# Recognition of a ubiquitin-like domain by an antibody Fv

The surface that this antibody Fv covers, on a ubiquitin-like domain-containing protein from Lolium multiflorum, consists mostly of loops, with contributions from helices and strands. It presents a tryptophan among several arginines, glutamines and acidic residues.

Target sequence: MSDRQRVKEEADDGLITIKVQDTDRFRVSYTMRKTDRLQALIDFYYARKPSVTRGSGRFLVDGARMQGWKTPADFNMEDGDEVDVFTDLVGGGGSTTACSMPEQPE

Starting binder: VH: QVQLVESGGGVVKPGGSLRVSCVVSGFTFSRYDMHWVRQAPGKGLEWVSSIDSFRGIINYAESVKGRFTISRDNAKNSLYLQMNSLRAEDTAVYYCARIDGEYGGLKQLDPWGQGTLVTVSS VL: QAVVTQPPSVSGAPGQRVIISCTGSGSNLGASSPVHWYQQLPGTAPKLLIYGDDERPSGVPDRFSGSKSGTSASLAITGLQAEDEADYYCQSPVEDNVTVFGGGTKLTVL

Backbone model:
Amino acid sequence: MSDRQRVKEEADDGLITIKVQDTDRFRVSYTMRKTDRLQALIDFYYARKPSVTRGSGRFLVDGARMQGWKTPADFNMEDGDEVDVFTDLVGGGGSTTACSMPEQPE
Amino acid sequence: QVQLVESGGGVVKPGGSLRVSCVVSGFTFSRYDMHWVRQAPGKGLEWVSSIDSFRGIINYAESVKGRFTISRDNAKNSLYLQMNSLRAEDTAVYYCARIDGEYGGLKQLDPWGQGTLVTVSS
Amino acid sequence: QAVVTQPPSVSGAPGQRVIISCTGSGSNLGASSPVHWYQQLPGTAPKLLIYGDDERPSGVPDRFSGSKSGTSASLAITGLQAEDEADYYCQSPVEDNVTVFGGGTKLTVL
């Protein structure tokens, strides 16, 4: 085994691979440092799915809204963890949404 | 071109109510989170409220919670702030501002409207 | 309560360099917290000047620059010009769509 034995047990450089999936059954994996802003993952998603208007997706981790300025470490993410993306396909129309409850974990 | 235009400011007595509006153009309003920020005469910027575009999640500054109500009408490209139980300290220019989603989720505000003045005076 | 602090004023002569600081307390301005800067010219709305600590929007001259280290961020203005006389605000998100502004810094060009 190389000098990076037990990589998953040792946060040597903090790299993890995150599984990104959306409501259109699109799936992609992204590898990043635990200390880097999740904006990199968000940008990667839009680059891989140009049919989605940039900025229109909602990214969730463990049912909570994932802010691009936060890091995988801020969400206690581990290798193989998942991010769900919700796009305009769910909304259907331009209907006005009245005031709603705070964002709920799923 | 992207535009945000506030209106509805005016003079109101303490305890009164006023509704300010922000009409937008040049972008798909339904896809953007929106904020209200105010500035009392000669003072700094104070965040007031936000409404997100996805599920309509709303946040308020503690100083206005229970008195102010933010809402949006996507069909009319309009953002609203209903202000009730107004106090002298609510006197300010009220700006609407857009979260710039095109450049990611860092939550910078771009652009801003030119503001509408609300004066609470007896 | 989340607070970000700016000096109330700074000054410089034309052509000089000035630095405006923005310092967080509590959980504000942690390692991942972005800092944005706004210029407000007299009688006008704020305008985005720097975002994400150090990024310049199109149309902002490169004599404006931003940096961040720890819980402190800085706006540097080099080659100071009379038209730079304005109020400058830092801003950072606290939570999703919850944000805080610094108290503002008045820049005077001597």

Structures and changes in binding all come from computation, not from laboratory measurement. Numbering is sequential along each chain. Binder residues are marked VH or VL, and unmarked residues are the target's.

At the outset, VH L106, VH K107, VL P34 and VL P93 gather around W69. VH D33, VH D52 and VL D96 form salt bridges with R65, while VL D53 pairs with R37 and VH R31 with D88. Each candidate is made from, and compared with, the parent sequence, meaning the best design so far.

## VL D53→S + VL E95→M

Introduced together, these replacements are predicted to impair binding. In the parent sequence, VL D53 pairs with R37 and VL E95 only grazes W69. The candidate cannot be placed reliably on the target. Losing the charge opposite R37 is a plausible cause, but the effects of the replacements cannot be separated.

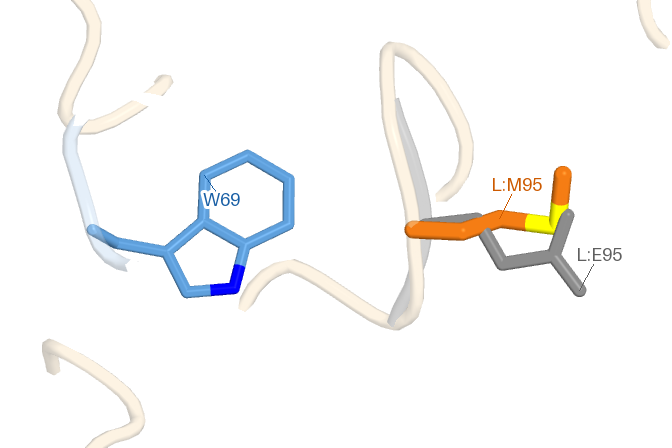
VL E95→M beside target W69, overlaid on the earlier pose, with the old side chain gray, the new one orange and target residues blue. These views use one predicted model apiece and draw its polar contacts as dashes; the text counts only contacts that most of the models share.

## VL S33→Y

Modelling suggests that the binder loses affinity upon VL S33→Y. The serine makes only glancing contact with R37 and W69, and the tyrosine's contacts remain uncertain. An aromatic ring could in principle stack against either residue, but there may be too little room.

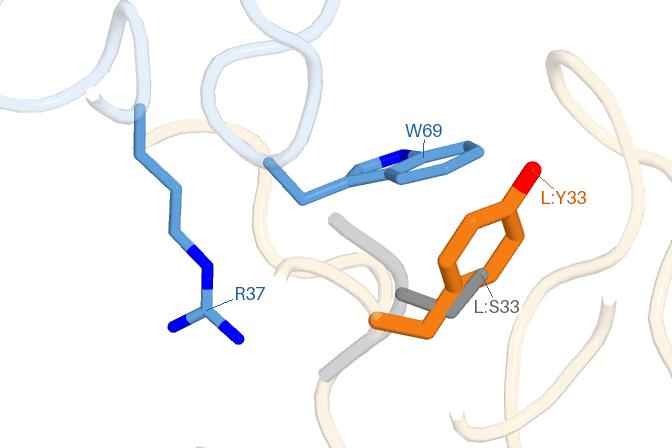
VL S33→Y with target R37 and W69.

## VL D53→N

In the VL D53→N variant, predicted recognition of the target is poorer. Asparagine keeps roughly the shape of aspartate but lacks the charge for a salt bridge with R37. No dependable binding arrangement emerges. Together with the earlier serine-containing candidate, this suggests that the charge matters.

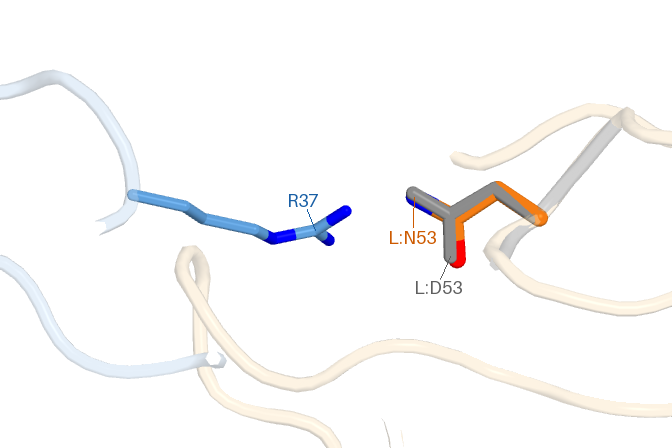
VL D53→N near target R37, overlaid on the earlier pose.

## VL E95→W

The computed consequence of VL E95→W is weakened binding. Glutamate lies at the fringe of W69, and the model cannot settle how the tryptophan variant sits. Methionine here also belongs to a poorer candidate, so a large nonpolar group may not suit this edge of the site.

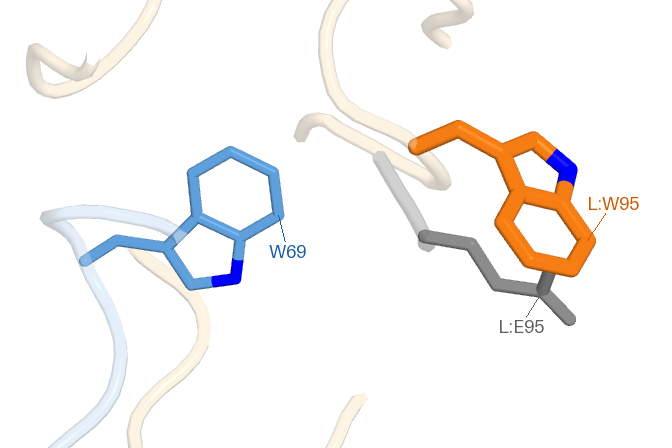
VL E95→W beside target W69.

## VL P34→Y

Relative to the parent sequence, VL P34→Y is expected to be detrimental to binding. Proline rests against W69, offering a compact nonpolar face while restraining its own backbone. Tyrosine may forfeit both advantages, although the candidate's placement is too uncertain to show this.

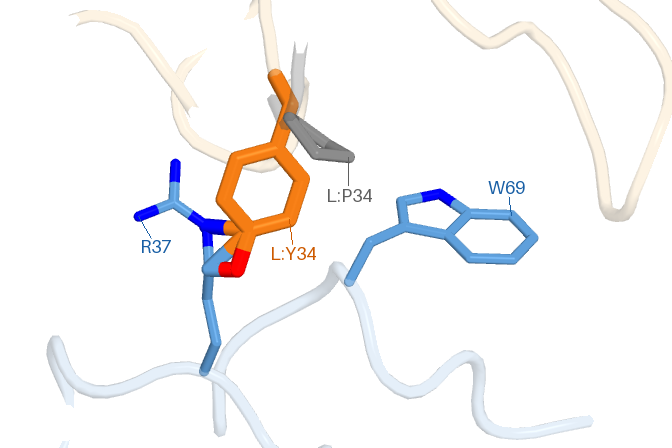
VL P34→Y with target R37 and W69.

## VL S32→D + VL D96→E

When introduced into this binder, the pair impairs predicted binding. VL S32 hydrogen-bonds to D74 and, through its backbone, to R37; VL D96 pairs with R65 and lies against Q67. The new contacts are unresolved. Aspartate might be repelled by D74, or the longer glutamate might fit R65 less well.

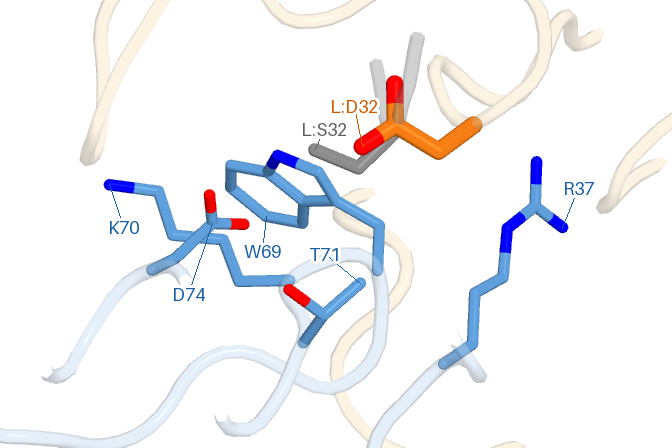
VL S32→D among target R37, W69, K70, T71 and D74.

## VH G104→P + VL D96→N

Modelling indicates a loss of affinity upon these replacements. VH G104 only brushes Q39, whereas VL D96 engages R65 and Q67. With no trustworthy model of the new complex, either explanation stays open: proline may restrict the CDR-H3 backbone, or neutral asparagine may cost a useful salt bridge.

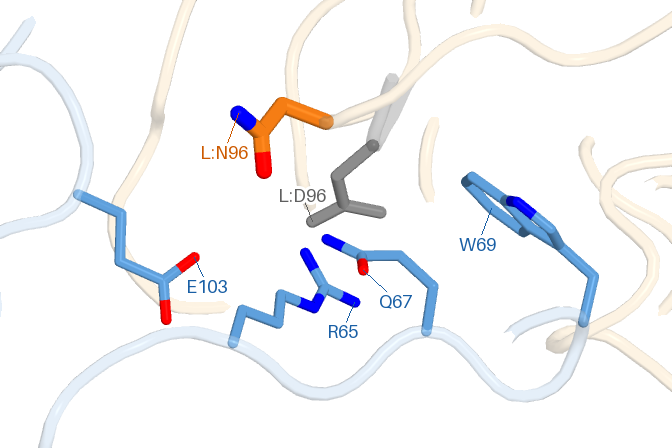
VL D96→N with target R65, Q67, W69 and E103, overlaid on the earlier pose.

## VH D52→Y

In the VH D52→Y variant, modelled recognition is poorer. The aspartate belongs to the acidic group around R65, and where tyrosine would lie is unclear. The likely difficulty is the exchange of a small, complementary charge for a bulky neutral ring.

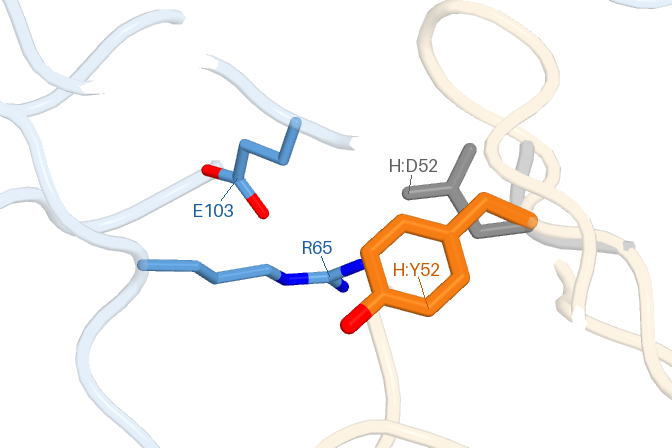
VH D52→Y with target R65 and E103, overlaid on the earlier pose.

## VL P34→L

The predicted consequence of VL P34→L is weaker binding. Leucine preserves the nonpolar character of the proline against W69, yet yields no well-defined complex. Since tyrosine also fares worse, proline's shape or rigidity probably counts for more than hydrophobicity alone. The starting binder remains the parent sequence.

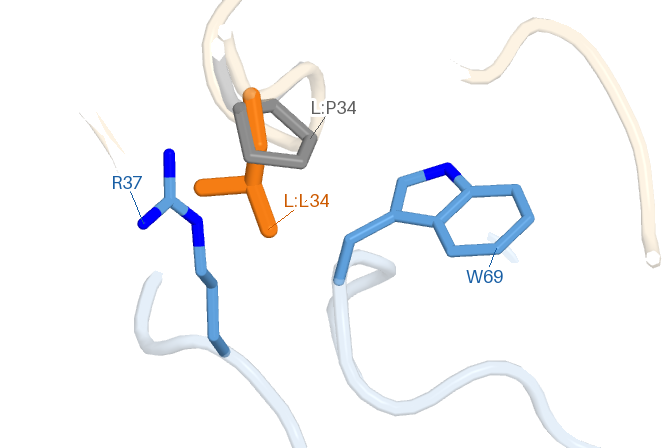
VL P34→L with target R37 and W69, overlaid on the earlier pose.

## VH Y103→K

VH Y103→K is expected to be highly beneficial for binding. Tyrosine has no consistent partner on the target, whereas lysine lies along Q39 and forms a salt bridge with D43. Its flexible stem and charged tip suit this combination of packing and ion pairing.

The binder also shifts. VH G105 gains backbone-to-backbone hydrogen bonds with G68 and W69, and the VL S33 backbone bonds to R37. The benefit may therefore reflect a better seating of the Fv as well as the new charge pair. This candidate becomes the parent sequence.

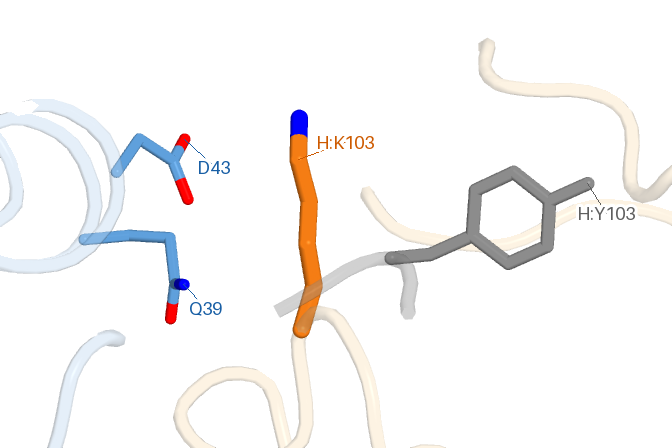
VH Y103→K with target Q39 and D43.

## VH G105→M

Introduced into the new parent sequence, VH G105→M is predicted to impair binding severely. Glycine bonds through its main chain to G68 and W69, while the methionine variant has no reliable placement. Such bonds require a close approach, which a long nonpolar side chain may disturb.

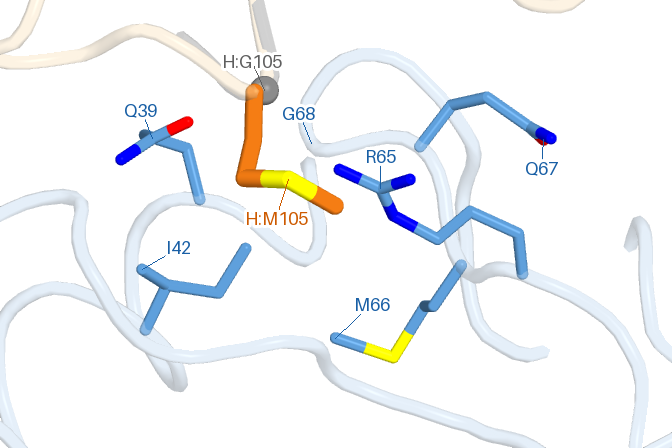
VH G105→M among target Q39, I42, R65, M66, Q67 and G68.

## VH L106→P

Modelling suggests that the binder loses much of its affinity upon VH L106→P. Leucine nestles against Q39 and W69; the proline's contacts cannot be assigned. Proline has less reach and constrains the main chain, so it may both remove packing and distort the neighbouring backbone bonds of VH G105.

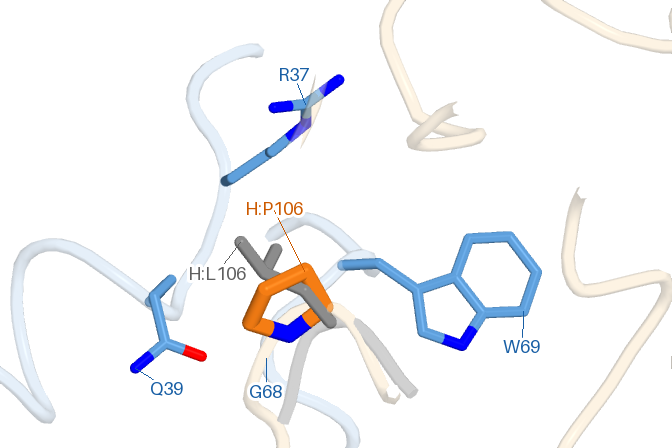
VH L106→P with target R37, Q39, G68 and W69, overlaid on the earlier pose.

## VH G105→N

In the VH G105→N variant, computed recognition is far poorer. The complex is too uncertain to tell whether the backbone bonds to G68 and W69 survive. Asparagine is polar and shorter than methionine, so polarity alone appears insufficient to make a side chain acceptable here.

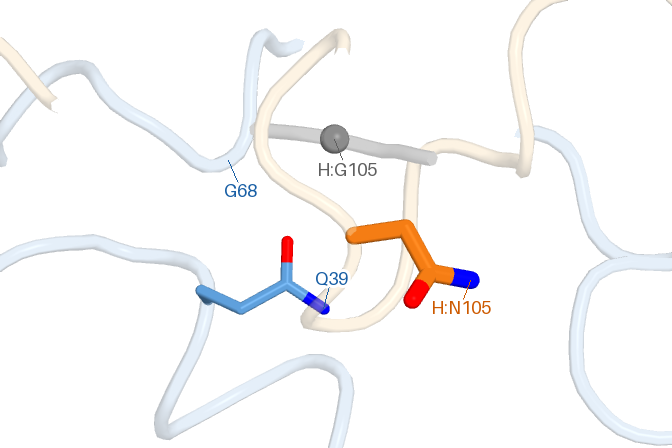
VH G105→N with target Q39 and G68, overlaid on the earlier pose.

## VH R31→K

The modelled consequence of VH R31→K is greatly weakened binding. Lysine keeps the salt bridge with D88 but loses arginine's packing against S56 and D88. The binder moves, giving up hydrogen bonds from VH R55 to the G63 backbone, VL S32 to the W69 backbone, and the VL D96 backbone to Q67. Arginine's broad, flat guanidinium group seems to supply a fit that charge alone does not.

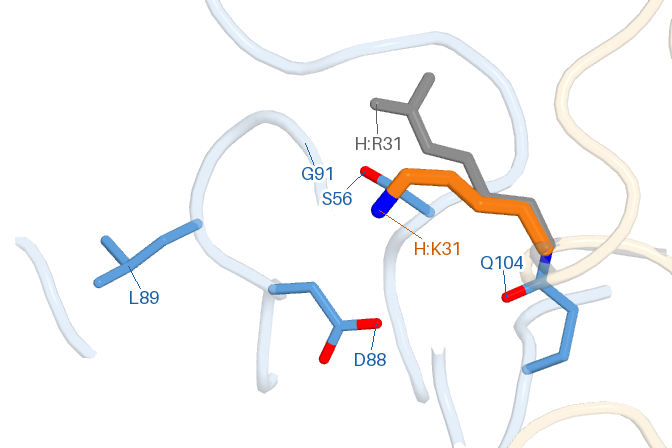
VH R31→K with target S56, D88, L89, G91 and Q104, the old binder overlaid on the new pose.

## VL G30→K

Relative to the parent sequence, VL G30→K is predicted to be beneficial for binding. Glycine makes no lasting contact, but lysine reaches D74 to form a salt bridge. As the binder adjusts, VH K107 settles against W69 and VL D96 pairs with K70.

The hydrogen bonds from VL S32 to W69 and from VL D96 to Q67 disappear here too, so they appear dispensable when other contacts compensate. The replacement is carried forward alongside VH Y103→K.

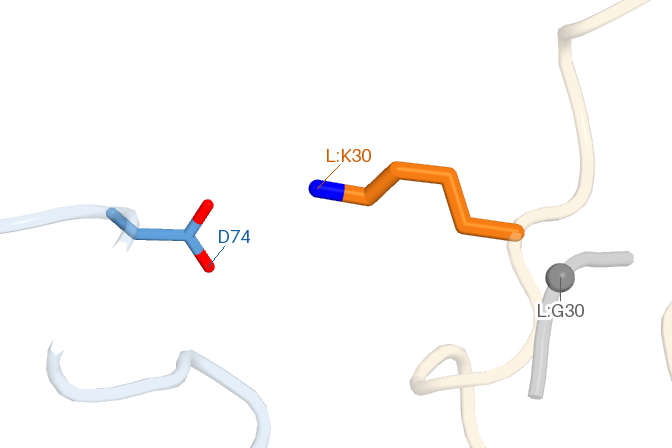
VL G30→K beside target D74.

## VH G105→L

When introduced into this binder, VH G105→L sharply impairs predicted binding. Leucine retains the main-chain bonds with G68 and W69, adds a backbone bond to Q39 and touches I42. Elsewhere, a shift brings VL E95 into a salt bridge with K70 but breaks the links of VH K103 to D43, VL S33 to R37 and VL D96 to K70. These mixed changes do not readily explain so large a decline.

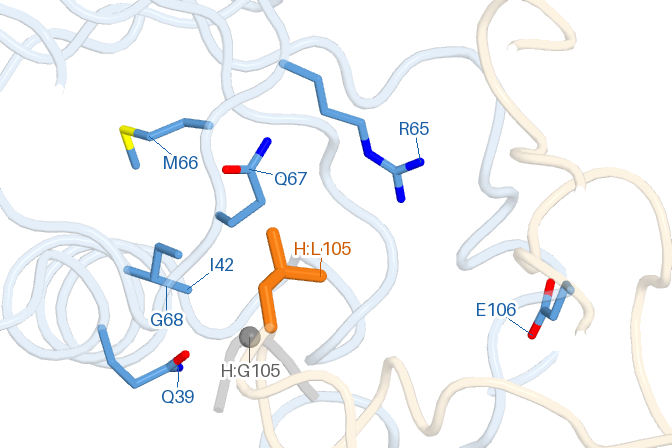
VH G105→L among target Q39, I42, R65, M66, Q67 and G68.

## VH G105→D + VH K107→V

Modelling suggests that the binder gains affinity upon these replacements. VH D105 preserves the main-chain bonds with G68 and W69, adds a backbone bond to Q39, fits against Q67 and G68, and hydrogen-bonds through its side chain to the G68 backbone. VH V107 maintains contact with W69 while removing a positive charge close to R65.

With the accompanying shift, the VH E102 backbone bonds to R54 and VL N97 to Q67. VH K103 loses its salt bridge with D43, and VL D96 its packing against Q67. Added hydrogen bonding and relief of repulsion may both help, but neither replacement is tested alone. Both are kept.

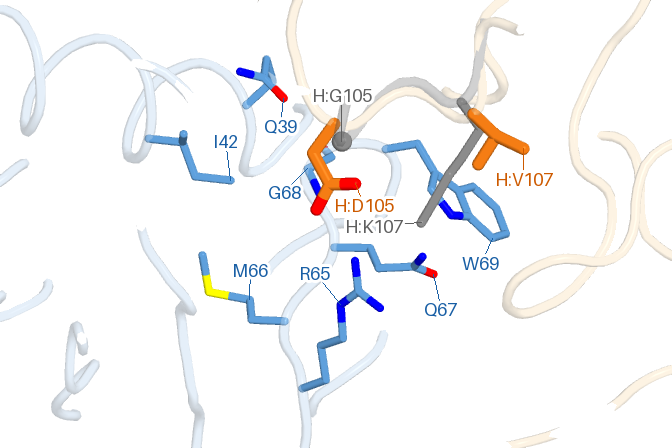
VH G105→D + VH K107→V among target Q39, I42, R65, M66, Q67, G68 and W69.

## What the target asks of a binder

The best design combines VH Y103→K + VH G105→D + VH K107→V + VL G30→K. It is predicted to bind far better than the starting binder, and its interface is modelled with confidence.

Final binder: VH: QVQLVESGGGVVKPGGSLRVSCVVSGFTFSRYDMHWVRQAPGKGLEWVSSIDSFRGIINYAESVKGRFTISRDNAKNSLYLQMNSLRAEDTAVYYCARIDGEKGDLVQLDPWGQGTLVTVSS VL: QAVVTQPPSVSGAPGQRVIISCTGSGSNLKASSPVHWYQQLPGTAPKLLIYGDDERPSGVPDRFSGSKSGTSASLAITGLQAEDEADYYCQSPVEDNVTVFGGGTKLTVL

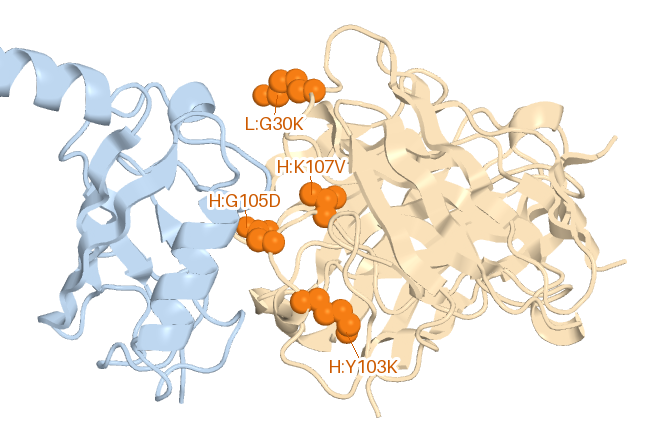
The whole final complex, with the target pale blue, the binder pale orange and side chains that differ from the start as orange spheres.

The predictions favor aliphatic side chains around W69, supplied by VH L106, VH V107, VL P34 and VL P93, with aromatic VH F54 against R58, L60 and R65. Around this packing they favor complementary charges: VH D33 and VH D52 for R65, VL D53 for R37, VL D96 for K70, and VL K30 for D74. Arginine is preferred to lysine at VH 31, opposite D88 and E103. Lysine at VH 103 brings the largest predicted gain, although its salt bridge does not persist in the final complex.

They also favor a CDR-H3 backbone bonded directly to G68 and W69. At VH 105, that means glycine or, better, aspartate accompanied by valine at VH 107; methionine, asparagine and leucine are strongly disfavored as single replacements. The other changes to avoid, on these predictions, are proline at VH 106, loss of the carboxylates at VH 52 and VL 53, and bulky side chains at VL 33, VL 34 and VL 95.